# Tuning a nanobody against a GOLD domain-containing protein

The starting design is a nanobody that sits against the β-strands of a GOLD domain-containing protein from a Bacteroidales bacterium. All structures and binding effects here are computed, not measured.

Starting design: QVQLVESGGGLVQSGDSLRLSCTASGRIFSFLSVGWYRQAPGKRRELVADILNDDYIKYADSVKGRFTISRDNTKDTVYLQMNSLKPEDTAVYYCNALITRDGLDYWGKGTQVTVSS

Target: MKKLLFYIGTLILIITLSRCMDGGSYEKYDVVLNLTSWSLPDTAKVSVPFNTSLTSLLDNSCLKNMRFEVDKYDNVTYRVYARAVYENHGEMCYDTQNYKDTTISITIEDPGKYYFYFLREGKFRKDSIVIKP

Numbering runs sequentially along each chain, not by an antibody scheme. The binder's CDR1 meets target V32, R79 and L119, while CDR2 covers the aromatic target residues Y73, Y117 and F124 and forms a salt bridge with target D74. CDR3 follows the target strand from Y29 to V32, making backbone hydrogen bonds.

Each candidate mutates the incumbent, the best design so far, and is compared with it.

## Candidate 1

Q: Binder R101 rests against target Y29 and shares a backbone hydrogen bond with target V31. Statement: R101->K would impair predicted recognition. True?

A: Not true; predicted recognition stays about steady, and the incumbent remains. K101 only grazes target Y29 through V32, suggesting that arginine's closer contacts are dispensable.

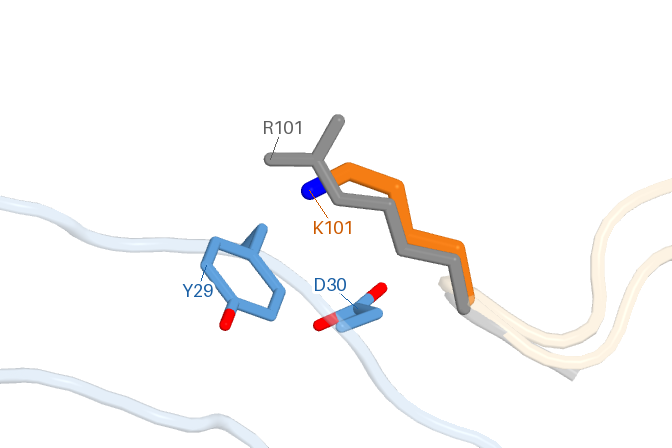
R101->K beside target Y29 and D30, with the old side chain gray, the new one orange and target residues blue. In every panel, a dashed line is a polar contact in that particular model; only those that persist from model to model count as bonds in the text.

## Candidate 2

Q: Binder I51 and D105 lightly touch target Y73 and R79, respectively. Would you expect I51->V + D105->E to help engagement?

A: No, modelled engagement seems unaffected, so neither is kept. V51 still brushes target Y73. The longer E105 forms a salt bridge with target R79, whose benefit may be offset by the cost of shedding water.

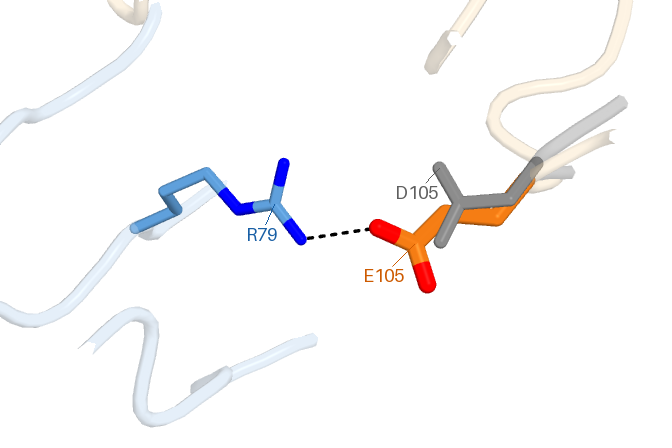
D105->E beside target R79.

## Candidate 3

Q: Binder L52 nestles among target Y73, R79, Y117 and F124, and binder N53 hydrogen-bonds to that phenylalanine's backbone. Is predicted binding better after L52->W + N53->W, or not?

A: No, it is predicted to be worse, and the pair is dropped. No reliable pose emerges. Two neighbouring tryptophans may be too bulky for this patch.

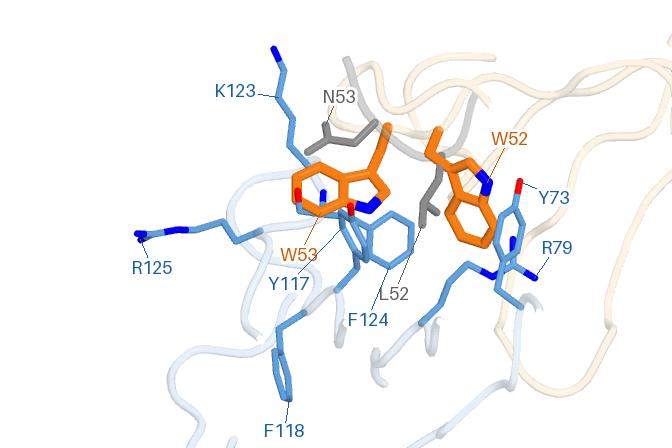
L52->W + N53->W laid onto the earlier pose, with target residues including Y73, R79, Y117 and F124.

## Candidate 4

Q: Binder L52 fills the aromatic patch, while binder T100 pairs backbones with target V32. Statement: L52->T + T100->I would impair predicted recognition. True?

A: True, predicted recognition is impaired, and the incumbent stays. The binder's placement is uncertain. Small, polar threonine may cover the rings poorly, though either mutation could be responsible.

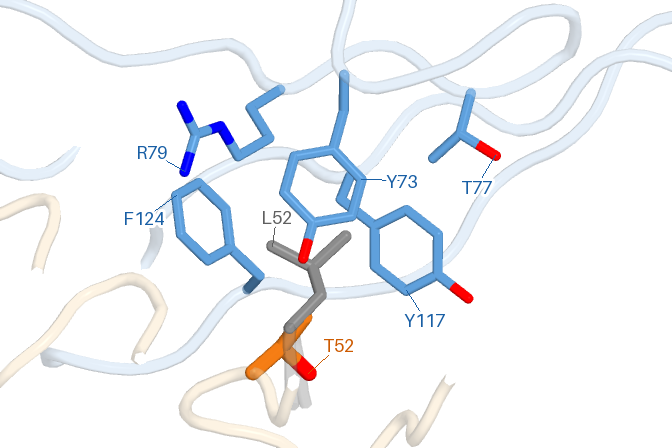
L52->T laid onto the earlier pose, among target Y73, T77, R79, Y117 and F124.

## Candidate 5

Q: In CDR3, I99 grazes target V32, while D102 lies against target D30 and hydrogen-bonds through its backbone to target R83. Would you expect I99->L + D102->G to help engagement?

A: Yes, it is predicted to help, and both mutations enter the incumbent. L99 still only grazes target V32, but G102 makes a backbone-to-backbone hydrogen bond with target D30. Removing an acid beside another acid plausibly relieves repulsion, and glycine may ease strand pairing, although neither mutation is tested alone.

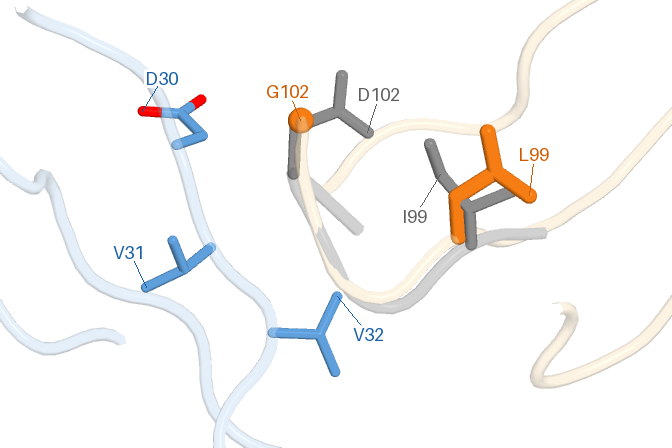
I99->L + D102->G beside target D30, V31 and V32.

## Candidate 6

Q: Binder L32 contacts target V32 and L119, binder L98 contacts target R79, Y81 and F124, and binder T100 pairs with target V32. Is predicted binding better after L32->M + L98->I + T100->W, or not?

A: No, predicted binding is worse, so the incumbent holds. M32 meets target V32, Y81 and F124, and W100 keeps the backbone bond while covering target V32, L119 and G122. However, I98 retains only glancing contacts, and binder Y56 loses its hydrogen bond to target T77. The losses may outweigh the new packing.

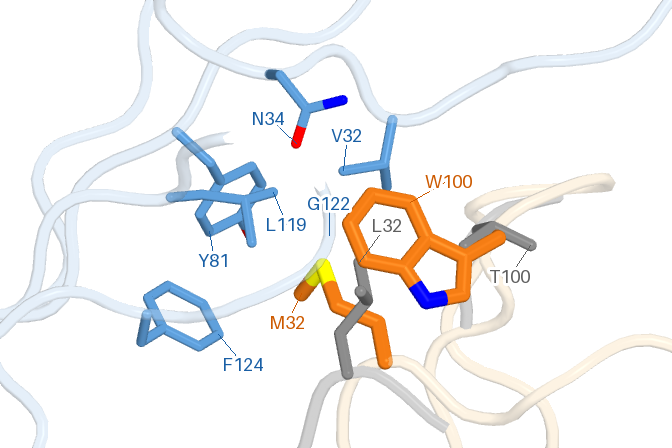
L32->M + T100->W among target V32, N34, Y81, L119, G122 and F124.

## Candidate 7

Q: Binder D55 in CDR2 skims target Y117 and K126, and binder L99 skims target V32. Statement: D55->N + L99->Y would impair predicted recognition. True?

A: True, predicted recognition is severely impaired, and both are discarded. There is no dependable pose, and such faint original contacts do not explain the loss.

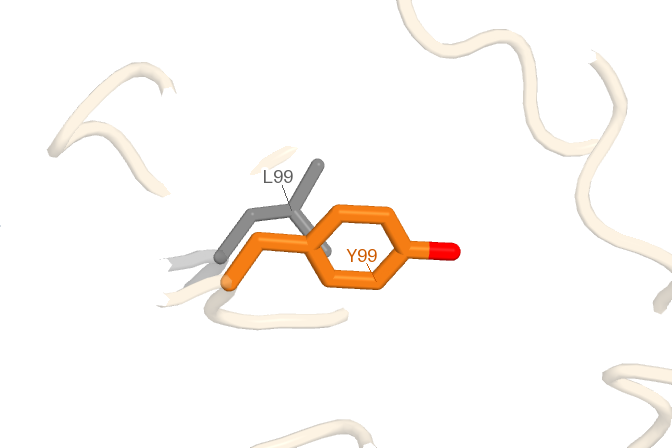
L99->Y, with no target residue close enough to draw.

## Candidate 8

Q: In CDR2, K58 lies against target D74 and forms a salt bridge with it. Would you expect K58->R to help engagement?

A: No, computed engagement is about the same, and the incumbent keeps lysine. R58 preserves the bridge and reaches target Y73, while binder Y56 loses its packing there and its hydrogen bond to target T77. Either positive side chain appears to serve.

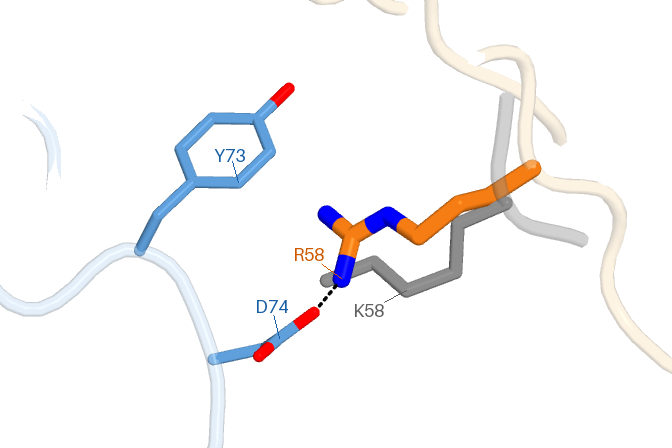
K58->R beside target Y73 and D74.

## Candidate 9

Q: In CDR3, L104 makes only slight contact with target R83. Is predicted binding better after L104->K, or not?

A: Better, yes, in the prediction, and K104 is carried forward. It has no stable target contact. Elsewhere, binder L32 gains contact with target G122, and binder Y56 loses its bond to target T77. These shifts do not clearly explain the gain; lysine may simply suit a water-facing position.

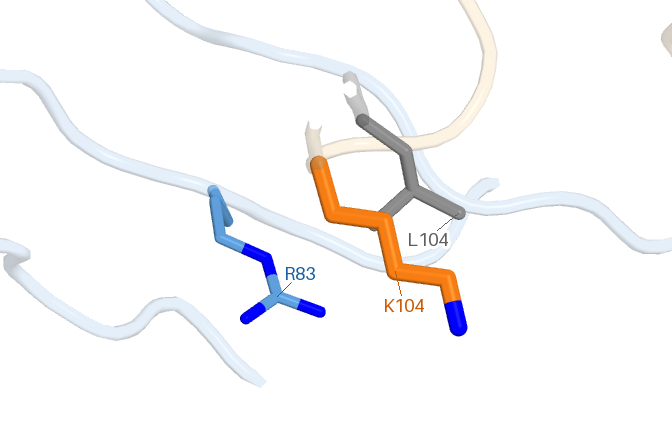
L104->K near target R83.

## Candidate 10

Q: Binder S33 hydrogen-bonds to target R79, binder L52 contacts target Y73, R79 and Y117, and binder R101 leans on target Y29. Statement: S33->H + L52->A + R101->Y would impair predicted recognition. True?

A: True, predicted recognition falls sharply, and the incumbent stays. No pose can be trusted. Histidine may crowd target R79 and alanine may leave a gap, but the effects cannot be separated.

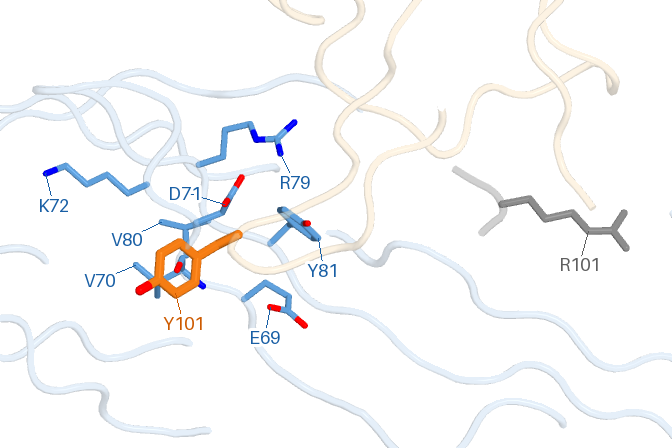
R101->Y laid onto the earlier pose, with target E69 through K72 and R79 through Y81.

## Candidate 11

Q: Binder R27 in CDR1 has no lasting target contact, binder L52 touches target Y73, R79 and Y117, and binder G103's backbone hydrogen-bonds to target R83. Would you expect R27->W + L52->R + G103->R to help engagement?

A: No, it is predicted to hinder engagement greatly, and nothing is kept. The pose is unresolved. New arginines near target R79 and R83 could bring both repulsion and crowding.

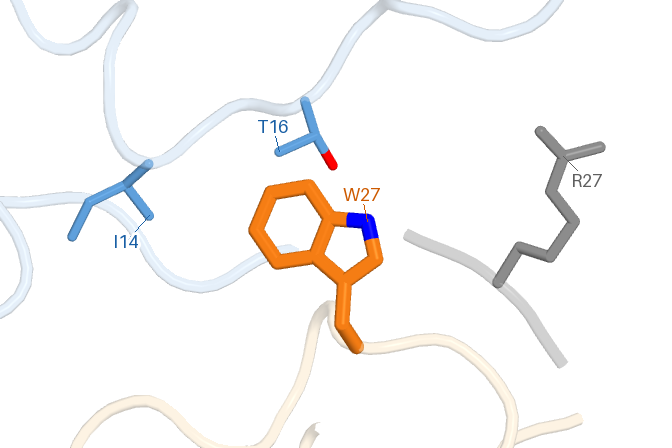
R27->W laid onto the earlier pose, with target I14 and T16.

## Candidate 12

Q: Binder L32 touches target V32, L119 and G122. Binder Y56 lies against target Y73, T77 and Y117 and hydrogen-bonds to target D74, while binder G102 pairs with target D30. Is predicted binding better after L32->I + Y56->S + G102->K, or not?

A: No, predicted binding is far worse, and the incumbent stands. No convincing arrangement is found. Losing the tyrosine ring or glycine's flexibility could each contribute.

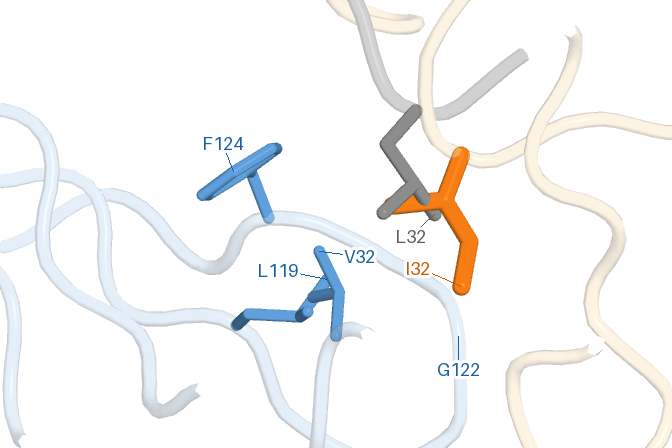
L32->I beside target V32, L119, G122 and F124.

## Candidate 13

Q: Binder N53, G102 and G103 hydrogen-bond to target F124, D30 and R83, respectively. Statement: N53->Y + G102->H + G103->L would impair predicted recognition. True?

A: True, the predicted impairment is large, and all three are dropped. The binder cannot be placed reliably. Tyrosine may forfeit asparagine's hydrogen bond, and two bulky replacements for glycine may distort CDR3.

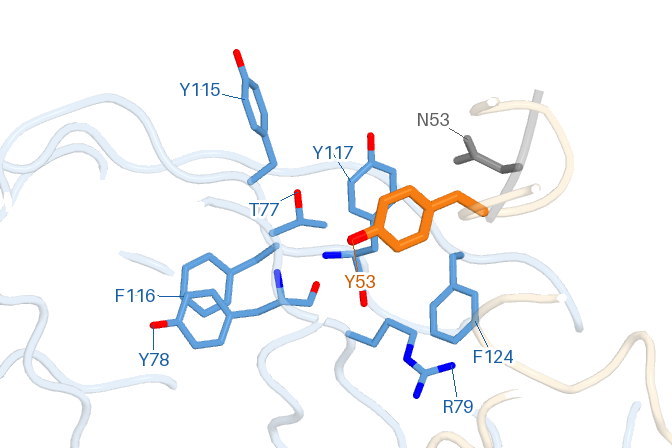
N53->Y laid onto the earlier pose, with target residues including T77, R79, Y117 and F124.

## Candidate 14

Q: Binder K58 bridges to target D74, binder T100 pairs with target V32, and binder G103's backbone bonds to target R83. Would you expect K58->R + T100->N + G103->N to help engagement?

A: Yes, it is expected to help, and all three join the incumbent. R58 keeps the salt bridge and presses against target D74, N100 keeps the backbone bond, and N103 settles against target D30. Binder G102 takes over the bond to target R83, and binder L98 gains contact with target R79, while binder L32 and L52 let go of target G122 and Y73, respectively. K58->R alone is neutral in candidate 8, hinting that the gain involves a better-seated CDR3.

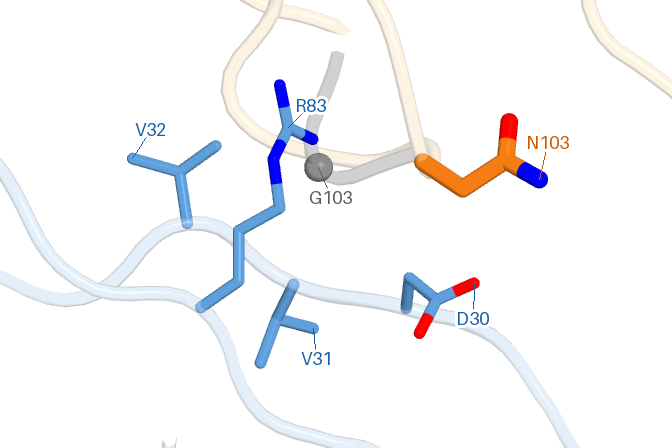
G103->N beside target D30, V31, V32 and R83.

## Candidate 15

Q: Binder R58 holds the salt bridge to target D74, and binder N100 pairs with target V32. Is predicted binding better after R58->Y + N100->G, or not?

A: No, computed binding is much worse, so neither is kept. G100 retains the backbone bond, but Y58 scarcely reaches target D74. Binder Y56 also loses its bond to that aspartate and its packing against target Y73. The missing charge pair is a likely cause, and glycine may loosen CDR3 too.

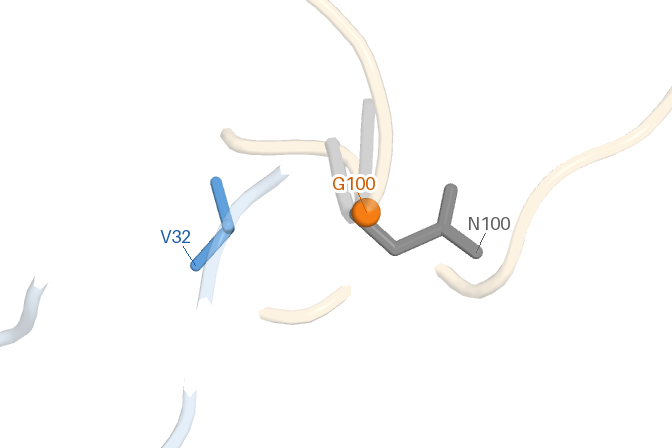
N100->G beside target V32.

## Candidate 16

Q: In CDR2, D54 makes no consistent target contact. Statement: D54->E would impair predicted recognition. True?

A: Not true; predicted recognition stays roughly steady, and the incumbent is unchanged. E54 also finds no partner. Some packing shifts elsewhere, but keeping the same charge away from the target probably matters little.

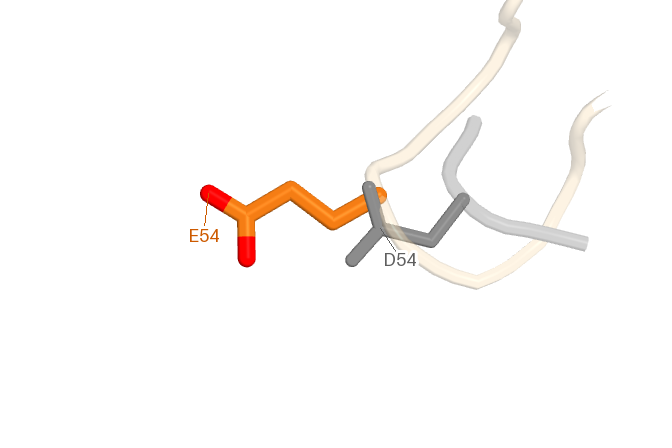
D54->E, with no target residue close enough to draw.

## Candidate 17

Q: Binder R58 pairs its charge with target D74, and binder K104 brushes target R83. Would you expect R58->L + K104->T to help engagement?

A: No, it is predicted to hinder engagement, and the incumbent stays. T104 still brushes target R83, while L58 trades the salt bridge for contact with target Y73 and Y117. Hydrophobic packing seems a poor substitute, although K104->T may contribute.

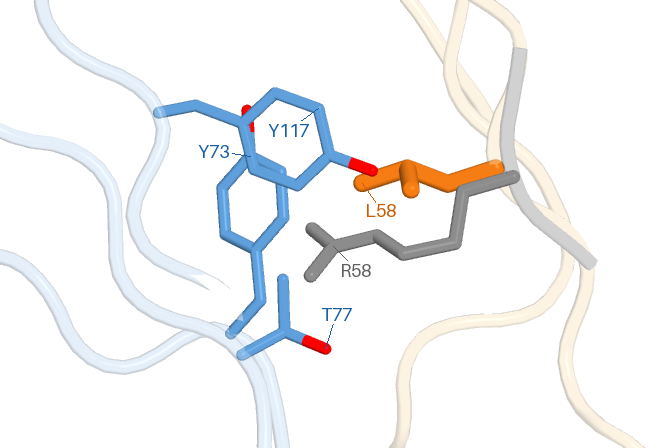
R58->L beside target Y73, T77 and Y117, with the old binder laid onto the new pose.

## What the target wants

The best design is candidate 14, predicted to bind far better than the start, with a confidently modelled interface. It carries K58->R + I99->L + T100->N + D102->G + G103->N + L104->K.

Final design: QVQLVESGGGLVQSGDSLRLSCTASGRIFSFLSVGWYRQAPGKRRELVADILNDDYIRYADSVKGRFTISRDNTKDTVYLQMNSLKPEDTAVYYCNALLNRGNKDYWGKGTQVTVSS

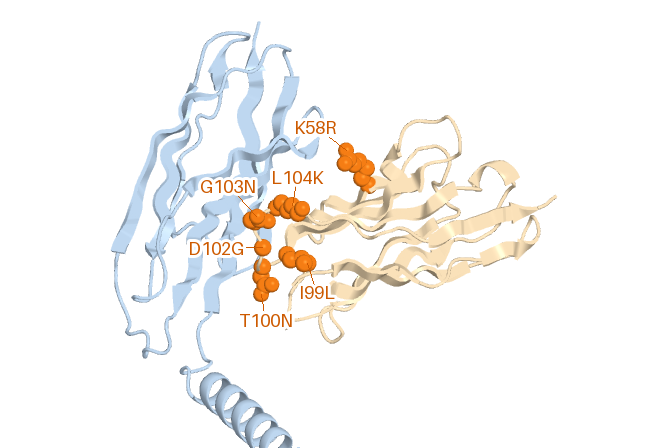
The final complex, with the target pale blue, the binder pale orange and side chains that differ from the start as orange spheres.

The predictions favor medium-sized hydrophobic side chains against the target's sheet: leucines at binder positions 32, 52 and 98, supported by the ring of binder Y56. Around them, binder S33, D50 and N53 supply hydrogen bonds to target R79, Y73 and the F124 backbone. Binder position 58 does best with lysine or arginine facing target D74.

In CDR3, the predictions favor backbone pairing from positions 100 and 102 to target V32 and D30, with a small polar residue at 100 and glycine at 102. Asparagine fits at 103, and lysine beats leucine at 104. Conservative swaps at binder positions 51, 54, 101 and 105 change little.

The predictions disfavor candidates that remove the charge at 58, replace L52, or bring bulky side chains to 53, 102 or 103. Each warning comes from combined mutations, so it marks a likely risk rather than an isolated cause.